Biochemist: The target is a putative N-acetyltransferase from Euryarchaeota.

Target sequence: MIRRCGHRDLGRILEIEAKSFPKSAYNLITFLYFSRLYPDSFLVYEKSGRVCGYIIFDQKNGHILSIAVDPEYRRTGIGREFMREVFAKCGSGWVEVRTKNEVAKAFYKQLGFIVEGVIRGYYNNDDALVMVFQA

Starting minibinder: MLTFEEVLEILDESAEKKKPLSDSDLEKVMDFIVDLIRAKDKEKLKEVWKKIRKVNSETVKEFLQGFSQAEKPHPGYGADSEVPDFFKKVFGQ

Predicted structure:
Amino acid sequence: MIRRCGHRDLGRILEIEAKSFPKSAYNLITFLYFSRLYPDSFLVYEKSGRVCGYIIFDQKNGHILSIAVDPEYRRTGIGREFMREVFAKCGSGWVEVRTKNEVAKAFYKQLGFIVEGVIRGYYNNDDALVMVFQA
Amino acid sequence: MLTFEEVLEILDESAEKKKPLSDSDLEKVMDFIVDLIRAKDKEKLKEVWKKIRKVNSETVKEFLQGFSQAEKPHPGYGADSEVPDFFKKVFGQ
């Protein structure tokens, strides 16, 4: 089931983050900042009392800031449940991804995102793909 | 809810002992920092940052990394966060 993230969830979220992004994991300060800025759109998926994944999005426009699912719970529909929440609240969902980040592109494609466009020079030494979730 | 003085005291104690903030104290400091960002209280943010800089180098690194990640919070995210101006100047990117 999907619910709002509480501060007690952050330890488990950090574990999921480290498994999902071992070289670029967000730290506790990043998650604390997001939990205060996006209290209604920083959500966790809980199953049998255990947090299995999280999503952070800007509910003003459907901009997905971060999403991760514990590897042990992947391919069980959790990512799609998160996209349903984004769509229900925002009517759409979108993300920017570095063109060189093959892992993130594959992850979002598996969730049903498609490439909509490119923003040239968006990152220091790379462009950004704009990917949109089609319901 | 902590007062501004209580937050500064937490940071001063950590700096005096050369110890990083506990996770609990970090939560309290971050809650207050976000409140200051929302209130656009630049002067208190500068004071808080001055105290953070005196704690130790690892704590400074963690705060800088955290705000950098929040500004570009995931591969593919734009710089749409409301990070205070002085953090942006420090990164220079």

Structural biologist: Every structure and binding effect discussed here is computed, and none is measured.

Biochemist: What does G76F do to the binder?

Structural biologist: It ranks far worse than the starting design, which remains the reference. G76, in a loop, only grazes target R98, and with phenylalanine the binder can't be placed reliably. The loop may need glycine's small size or flexibility.

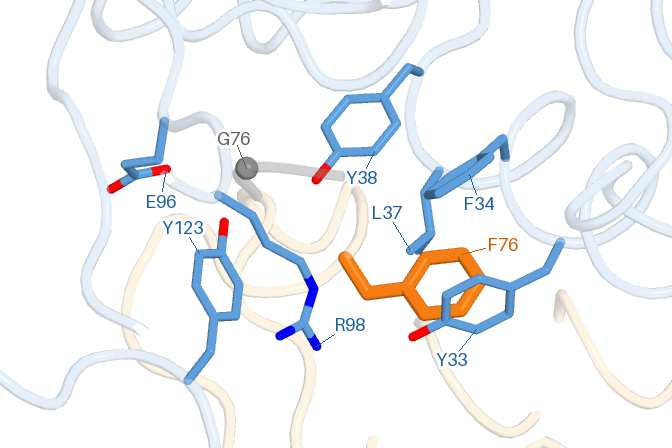
G76F overlaid on the earlier pose near target Y33, F34 and R98, with the old side chain gray, the new orange and target residues blue. Only one of the repeated predictions is pictured each time, with dashes for its possible hydrogen bonds; the text goes by what most predictions agree on, which may be fewer bonds.

Biochemist: What about E27Y, G76W and Q93D together?

Structural biologist: That variant underperforms badly in silico, with no dependable binding arrangement. E27, on helix 2, had rested against target H7 and L32, while loop residue Q93 had no lasting contact. Another ring at 76 is suspect, but the edits can't be separated.

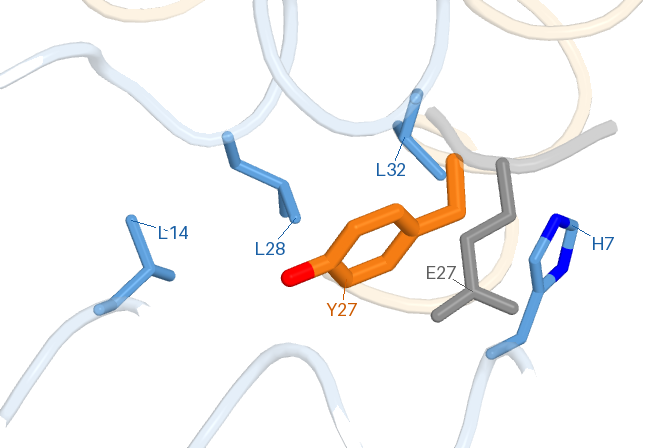
E27Y overlaid on the earlier pose near target H7, L28 and L32.

Biochemist: And A79E?

Structural biologist: It ranks about the same, so it isn't kept. The pose shifts, but neither side chain at this loop position engages the target consistently.

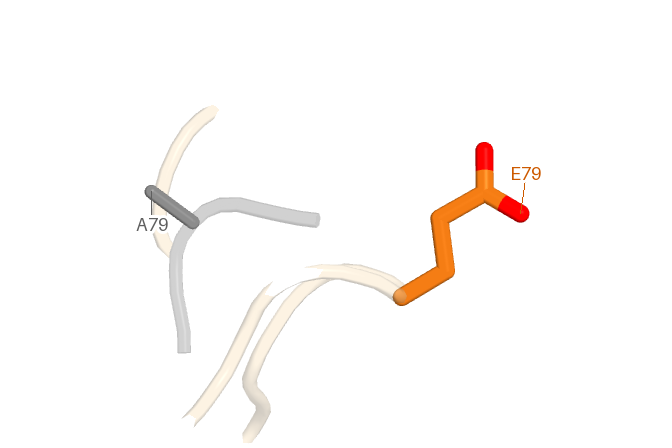
A79E, with the old binder overlaid on the new pose and no target residue close enough to draw.

Biochemist: How does D23F fare, on helix 2?

Structural biologist: Predicted affinity is essentially unchanged. Aspartate just brushes target L28, whereas phenylalanine lies against L10 and L28. A ring suits leucines, yet the added contact brings no evident gain, and D23 stays.

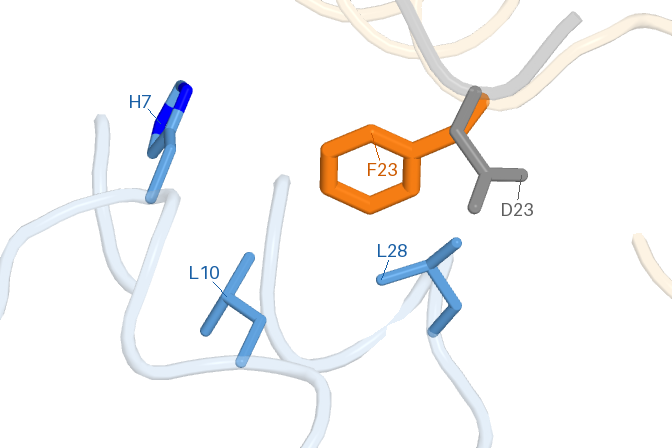
D23F near target H7, L10 and L28.

Biochemist: What if R38 is reversed in charge, with R38D?

Structural biologist: Predicted affinity falls sharply, and the binder's position becomes uncertain. R38, on helix 2, sits near the like charge of target R36, so an acid might seem attractive. But it also donates a hydrogen bond to that residue's backbone, which aspartate can't replace, and that may matter more.

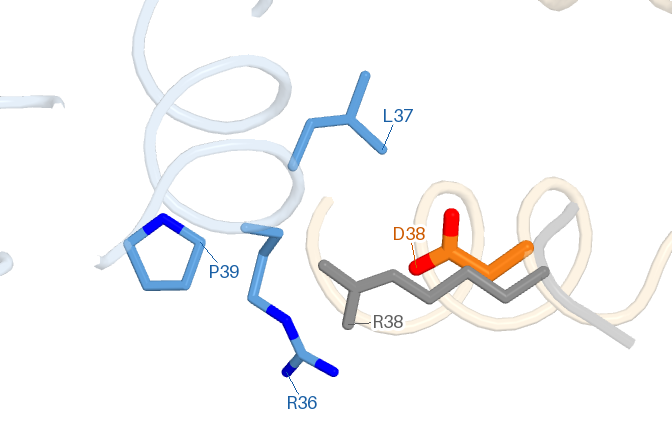
R38D overlaid on the earlier pose near target R36, L37 and P39.

Biochemist: How about G76Y?

Structural biologist: It ranks far worse. The faint contact with target R98 gives way to an unreliable pose, as with phenylalanine. Every aromatic variant here behaves alike, suggesting the loop doesn't accommodate a ring.

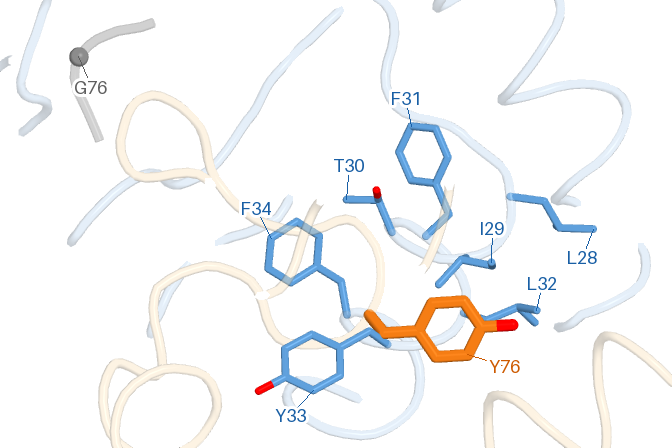
G76Y overlaid on the earlier pose, with target residues L28 through F34.

Biochemist: And E27D, which keeps the charge?

Structural biologist: The variant is predicted to bind far more weakly, without a trustworthy pose. Glutamate reaches target H7 and L32, and aspartate is one methylene shorter and less favorable in helices. Charge alone apparently isn't enough.

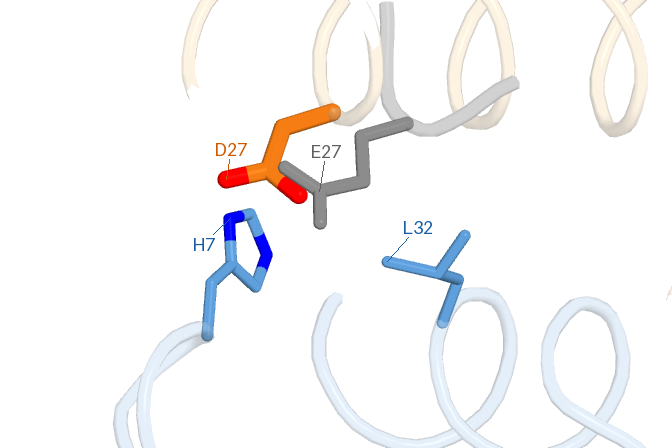
E27D near target H7 and L32.

Biochemist: What happens with V34T, also on helix 2?

Structural biologist: It outperforms the reference in silico and replaces it. Threonine keeps valine's contacts with target Y33 and R36 and adds L37, which binder R38 now touches too. The shapes are similar and no new hydrogen bond appears, so a subtly better fit may be responsible.

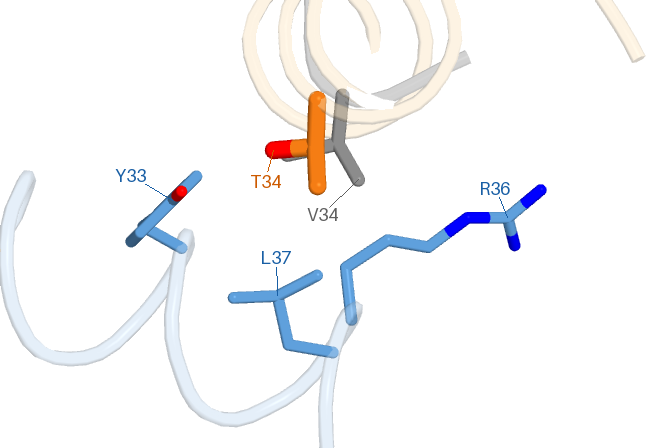
V34T near target Y33, R36 and L37.

Biochemist: What do D31Y, K72H and P73K do together?

Structural biologist: Predicted affinity rises, and all three join the reference. On helix 2, D31 touched only target R36, while tyrosine adds L32 and a hydrogen bond to S35. On helix 4, H72 still hydrogen-bonds to target Y122, now through its own backbone, but loses lysine's packing there. K73 trades proline's contact with target L65 for Y26, F34 and a salt bridge to E96.

Biochemist: Can any one edit take the credit?

Structural biologist: No, none is isolated, and the pose shifts too. Binder R38 escapes the like charge of target R36, while binder F67 loses target Y33 and binder H74 loses its backbone hydrogen bond to target Y26.

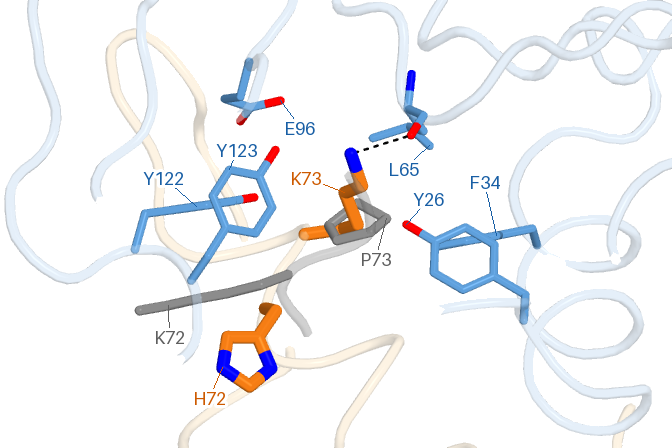
P73K and K72H near target Y26, F34, L65, E96, Y122 and Y123.

Biochemist: What about G78E?

Structural biologist: It ranks level with the reference and is set aside. Neither glycine nor glutamate at this loop position finds a stable partner on the target.

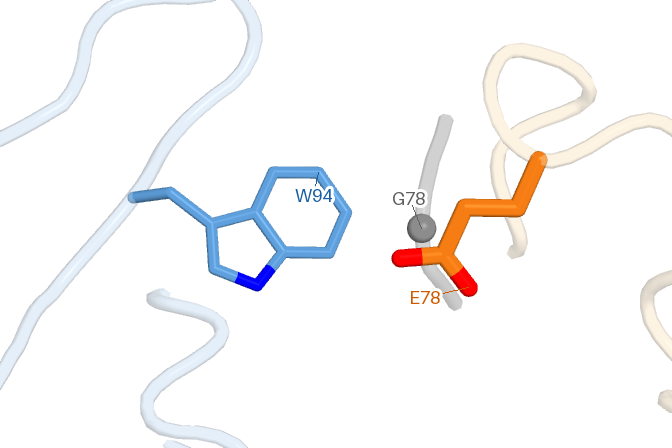
G78E near target W94.

Biochemist: And A79E on the current reference?

Structural biologist: This time it ranks better and is carried forward. Residue 79 still makes no persistent contact, but the pose shifts: binder H72 meets target Y123, K73 hydrogen-bonds to target E96's backbone, and Y77 leans on target Y122. The benefit seems indirect and dependent on the intervening edits.

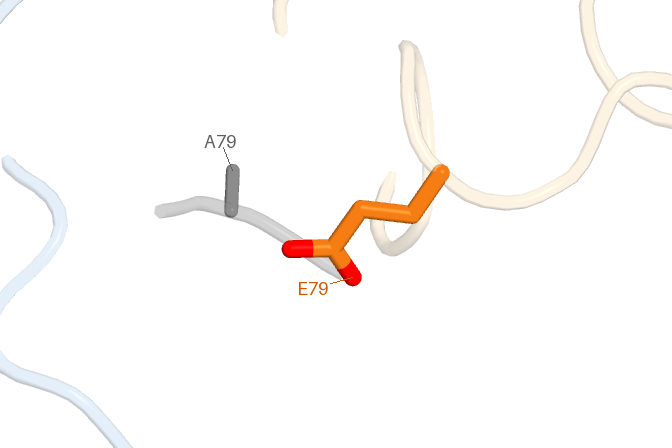
A79E, with the old binder overlaid on the new pose and no target residue within drawing range.

Biochemist: What does Y77W do in that loop?

Structural biologist: It underperforms in silico, so tyrosine stays. Tryptophan loses the contact with target Y122, and binder K73 loses its packing and backbone hydrogen bond with target E96. The larger ring may unsettle this whole patch.

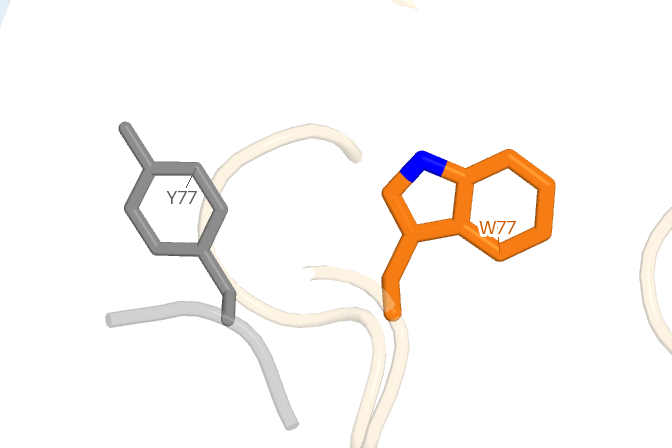
Y77W, with the old binder overlaid on the new pose and no target residue near enough to show.

Biochemist: How does A70I fare, on helix 4?

Structural biologist: The variant is predicted to bind more tightly and becomes the reference. Alanine touched target Y33, whereas isoleucine spans T30 and Y33, and binder Q65 gains contact with target N27. The larger hydrophobic side chain probably fills spare room against the target helix.

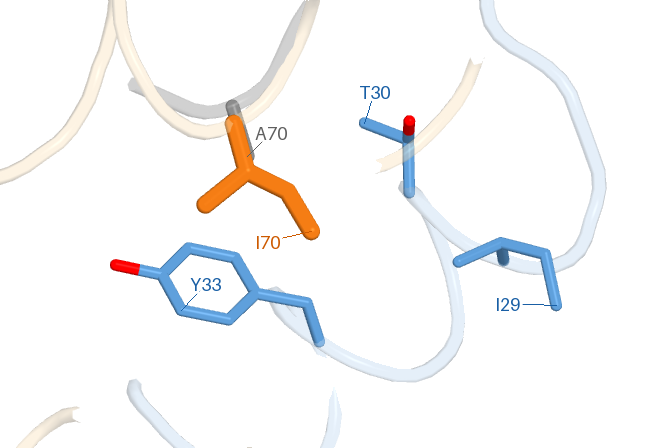
A70I near target I29, T30 and Y33.

Biochemist: And L26A, on helix 2?

Structural biologist: Predicted affinity falls. Leucine nestles against target L28, I29 and L32, while alanine scarcely reaches L32. Binder K73 also loses target F34, and Y77 loses target Y122. Leucine stays, and its bulk seems to steady even distant parts of the interface.

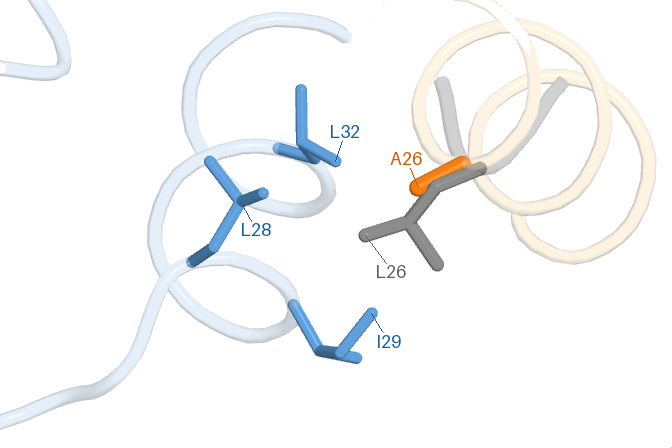
L26A near target L28, I29 and L32.

Biochemist: What does D23F do in this background?

Structural biologist: Again it ranks about the same and isn't adopted. Aspartate has no regular partner now, and phenylalanine reaches target L10 and L28 as before. Covering this edge appears to add little.

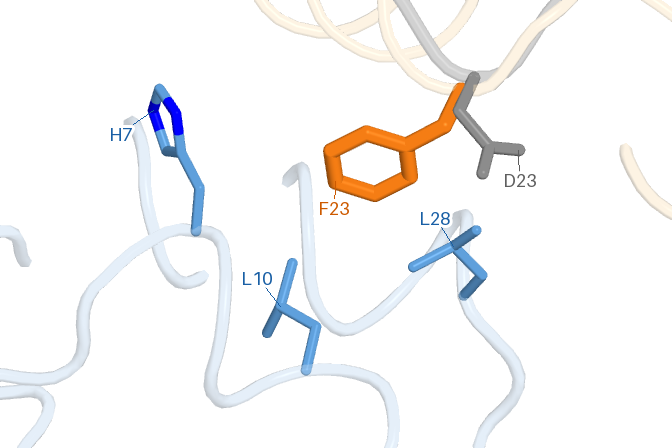
D23F beside target H7, L10 and L28.

Biochemist: What about E62L, on helix 4?

Structural biologist: Predicted affinity holds steady, and glutamate stays. Leucine keeps the backbone hydrogen bond to target N27 but swaps the side-chain one for packing against N27 and I29, while binder Q65 loses N27. The gains and losses may cancel.

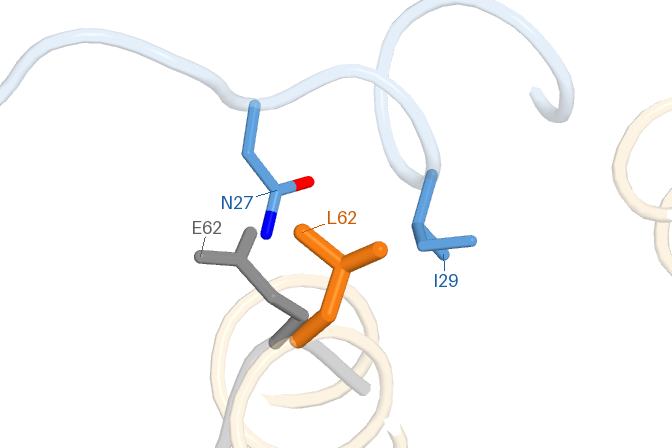
E62L near target N27 and I29.

Biochemist: And H74L, in the loop after that helix?

Structural biologist: It is predicted to bind much more weakly and is dropped. Histidine hydrogen-bonds to target Y33, whereas leucine can only rest against it. That polar partnership seems hard to replace with hydrophobic contact.

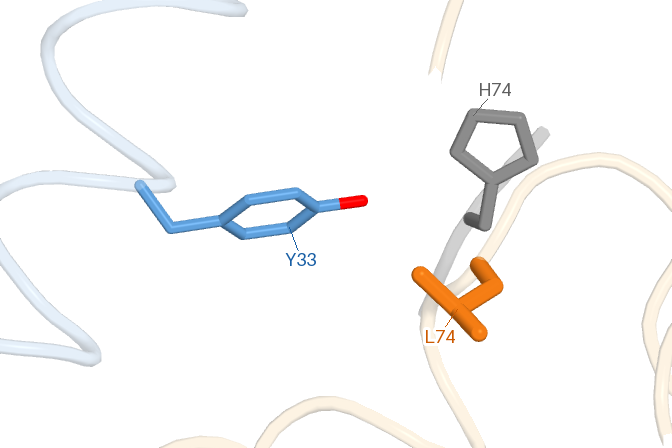
H74L near target Y33.

Biochemist: How does E62D compare?

Structural biologist: It performs on a par with the reference in silico and isn't kept. The side-chain hydrogen bond to target N27 disappears while the backbone one survives. As with leucine, this suggests the side-chain bond is dispensable.

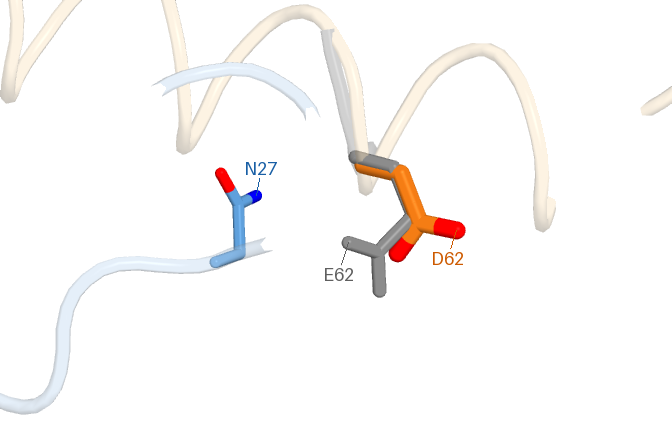
E62D near target N27.

Biochemist: What happens with F63L, on helix 4?

Structural biologist: Predicted affinity falls steeply, so phenylalanine remains. Leucine still touches target I29, but binder L26, Q65 and Q69 lose their packing with target L28, N27 and T30, respectively. The ring may brace the surrounding interface in a way leucine can't.

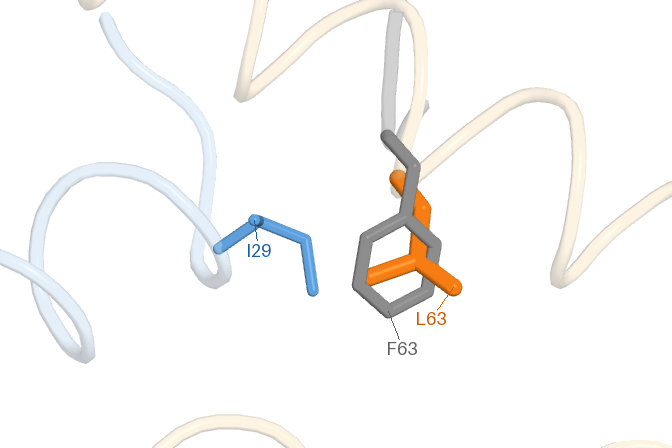
F63L near target I29.

Biochemist: Which design comes out best overall?

Structural biologist: The one carrying D31Y, V34T, A70I, K72H, P73K and A79E. It ranks far better than the start, and its interface is predicted with confidence.

Final sequence: MLTFEEVLEILDESAEKKKPLSDSDLEKVMYFITDLIRAKDKEKLKEVWKKIRKVNSETVKEFLQGFSQIEHKHPGYGEDSEVPDFFKKVFGQ

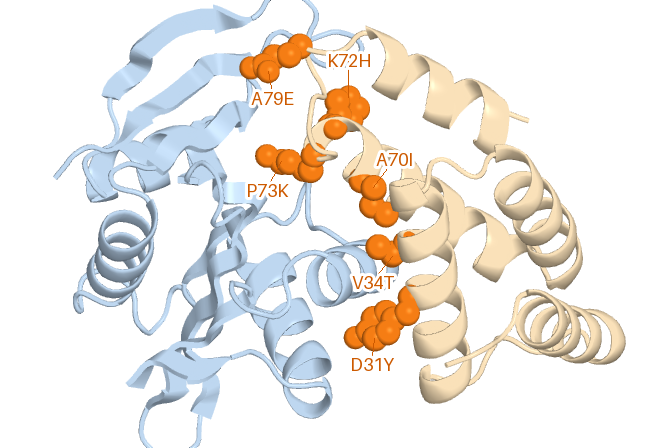
The final complex, with the target pale blue, the binder pale orange and side chains that differ from the start as orange spheres.

Biochemist: So what does this target want from a binder?

Structural biologist: The predictions favor hydrophobic cover for the target helix from L28 to L37, supplied by binder L26, M30, F63 and I70, with threonine preferred over valine at 34. Around that core, they favor polar partners: E27 for target H7, H74 for target Y33, and R38 beside target L37. Binder Q69 hydrogen-bonds to target A25, N27 and T30, and D35 pairs with target R36, though neither is varied.

Binder Y31, H72 and K73 are favored as a set, reaching target S35, Y122 and E96, respectively. Tyrosine at 77 suits target Y122, and E79 helps only in the later background. The edits at 23, 62 and 78 make little difference.

The predictions argue against aromatics at 76, aspartate at 27 or 38, tryptophan at 77, leucine at 74, and shrinking the hydrophobic side chains at 26 or 63.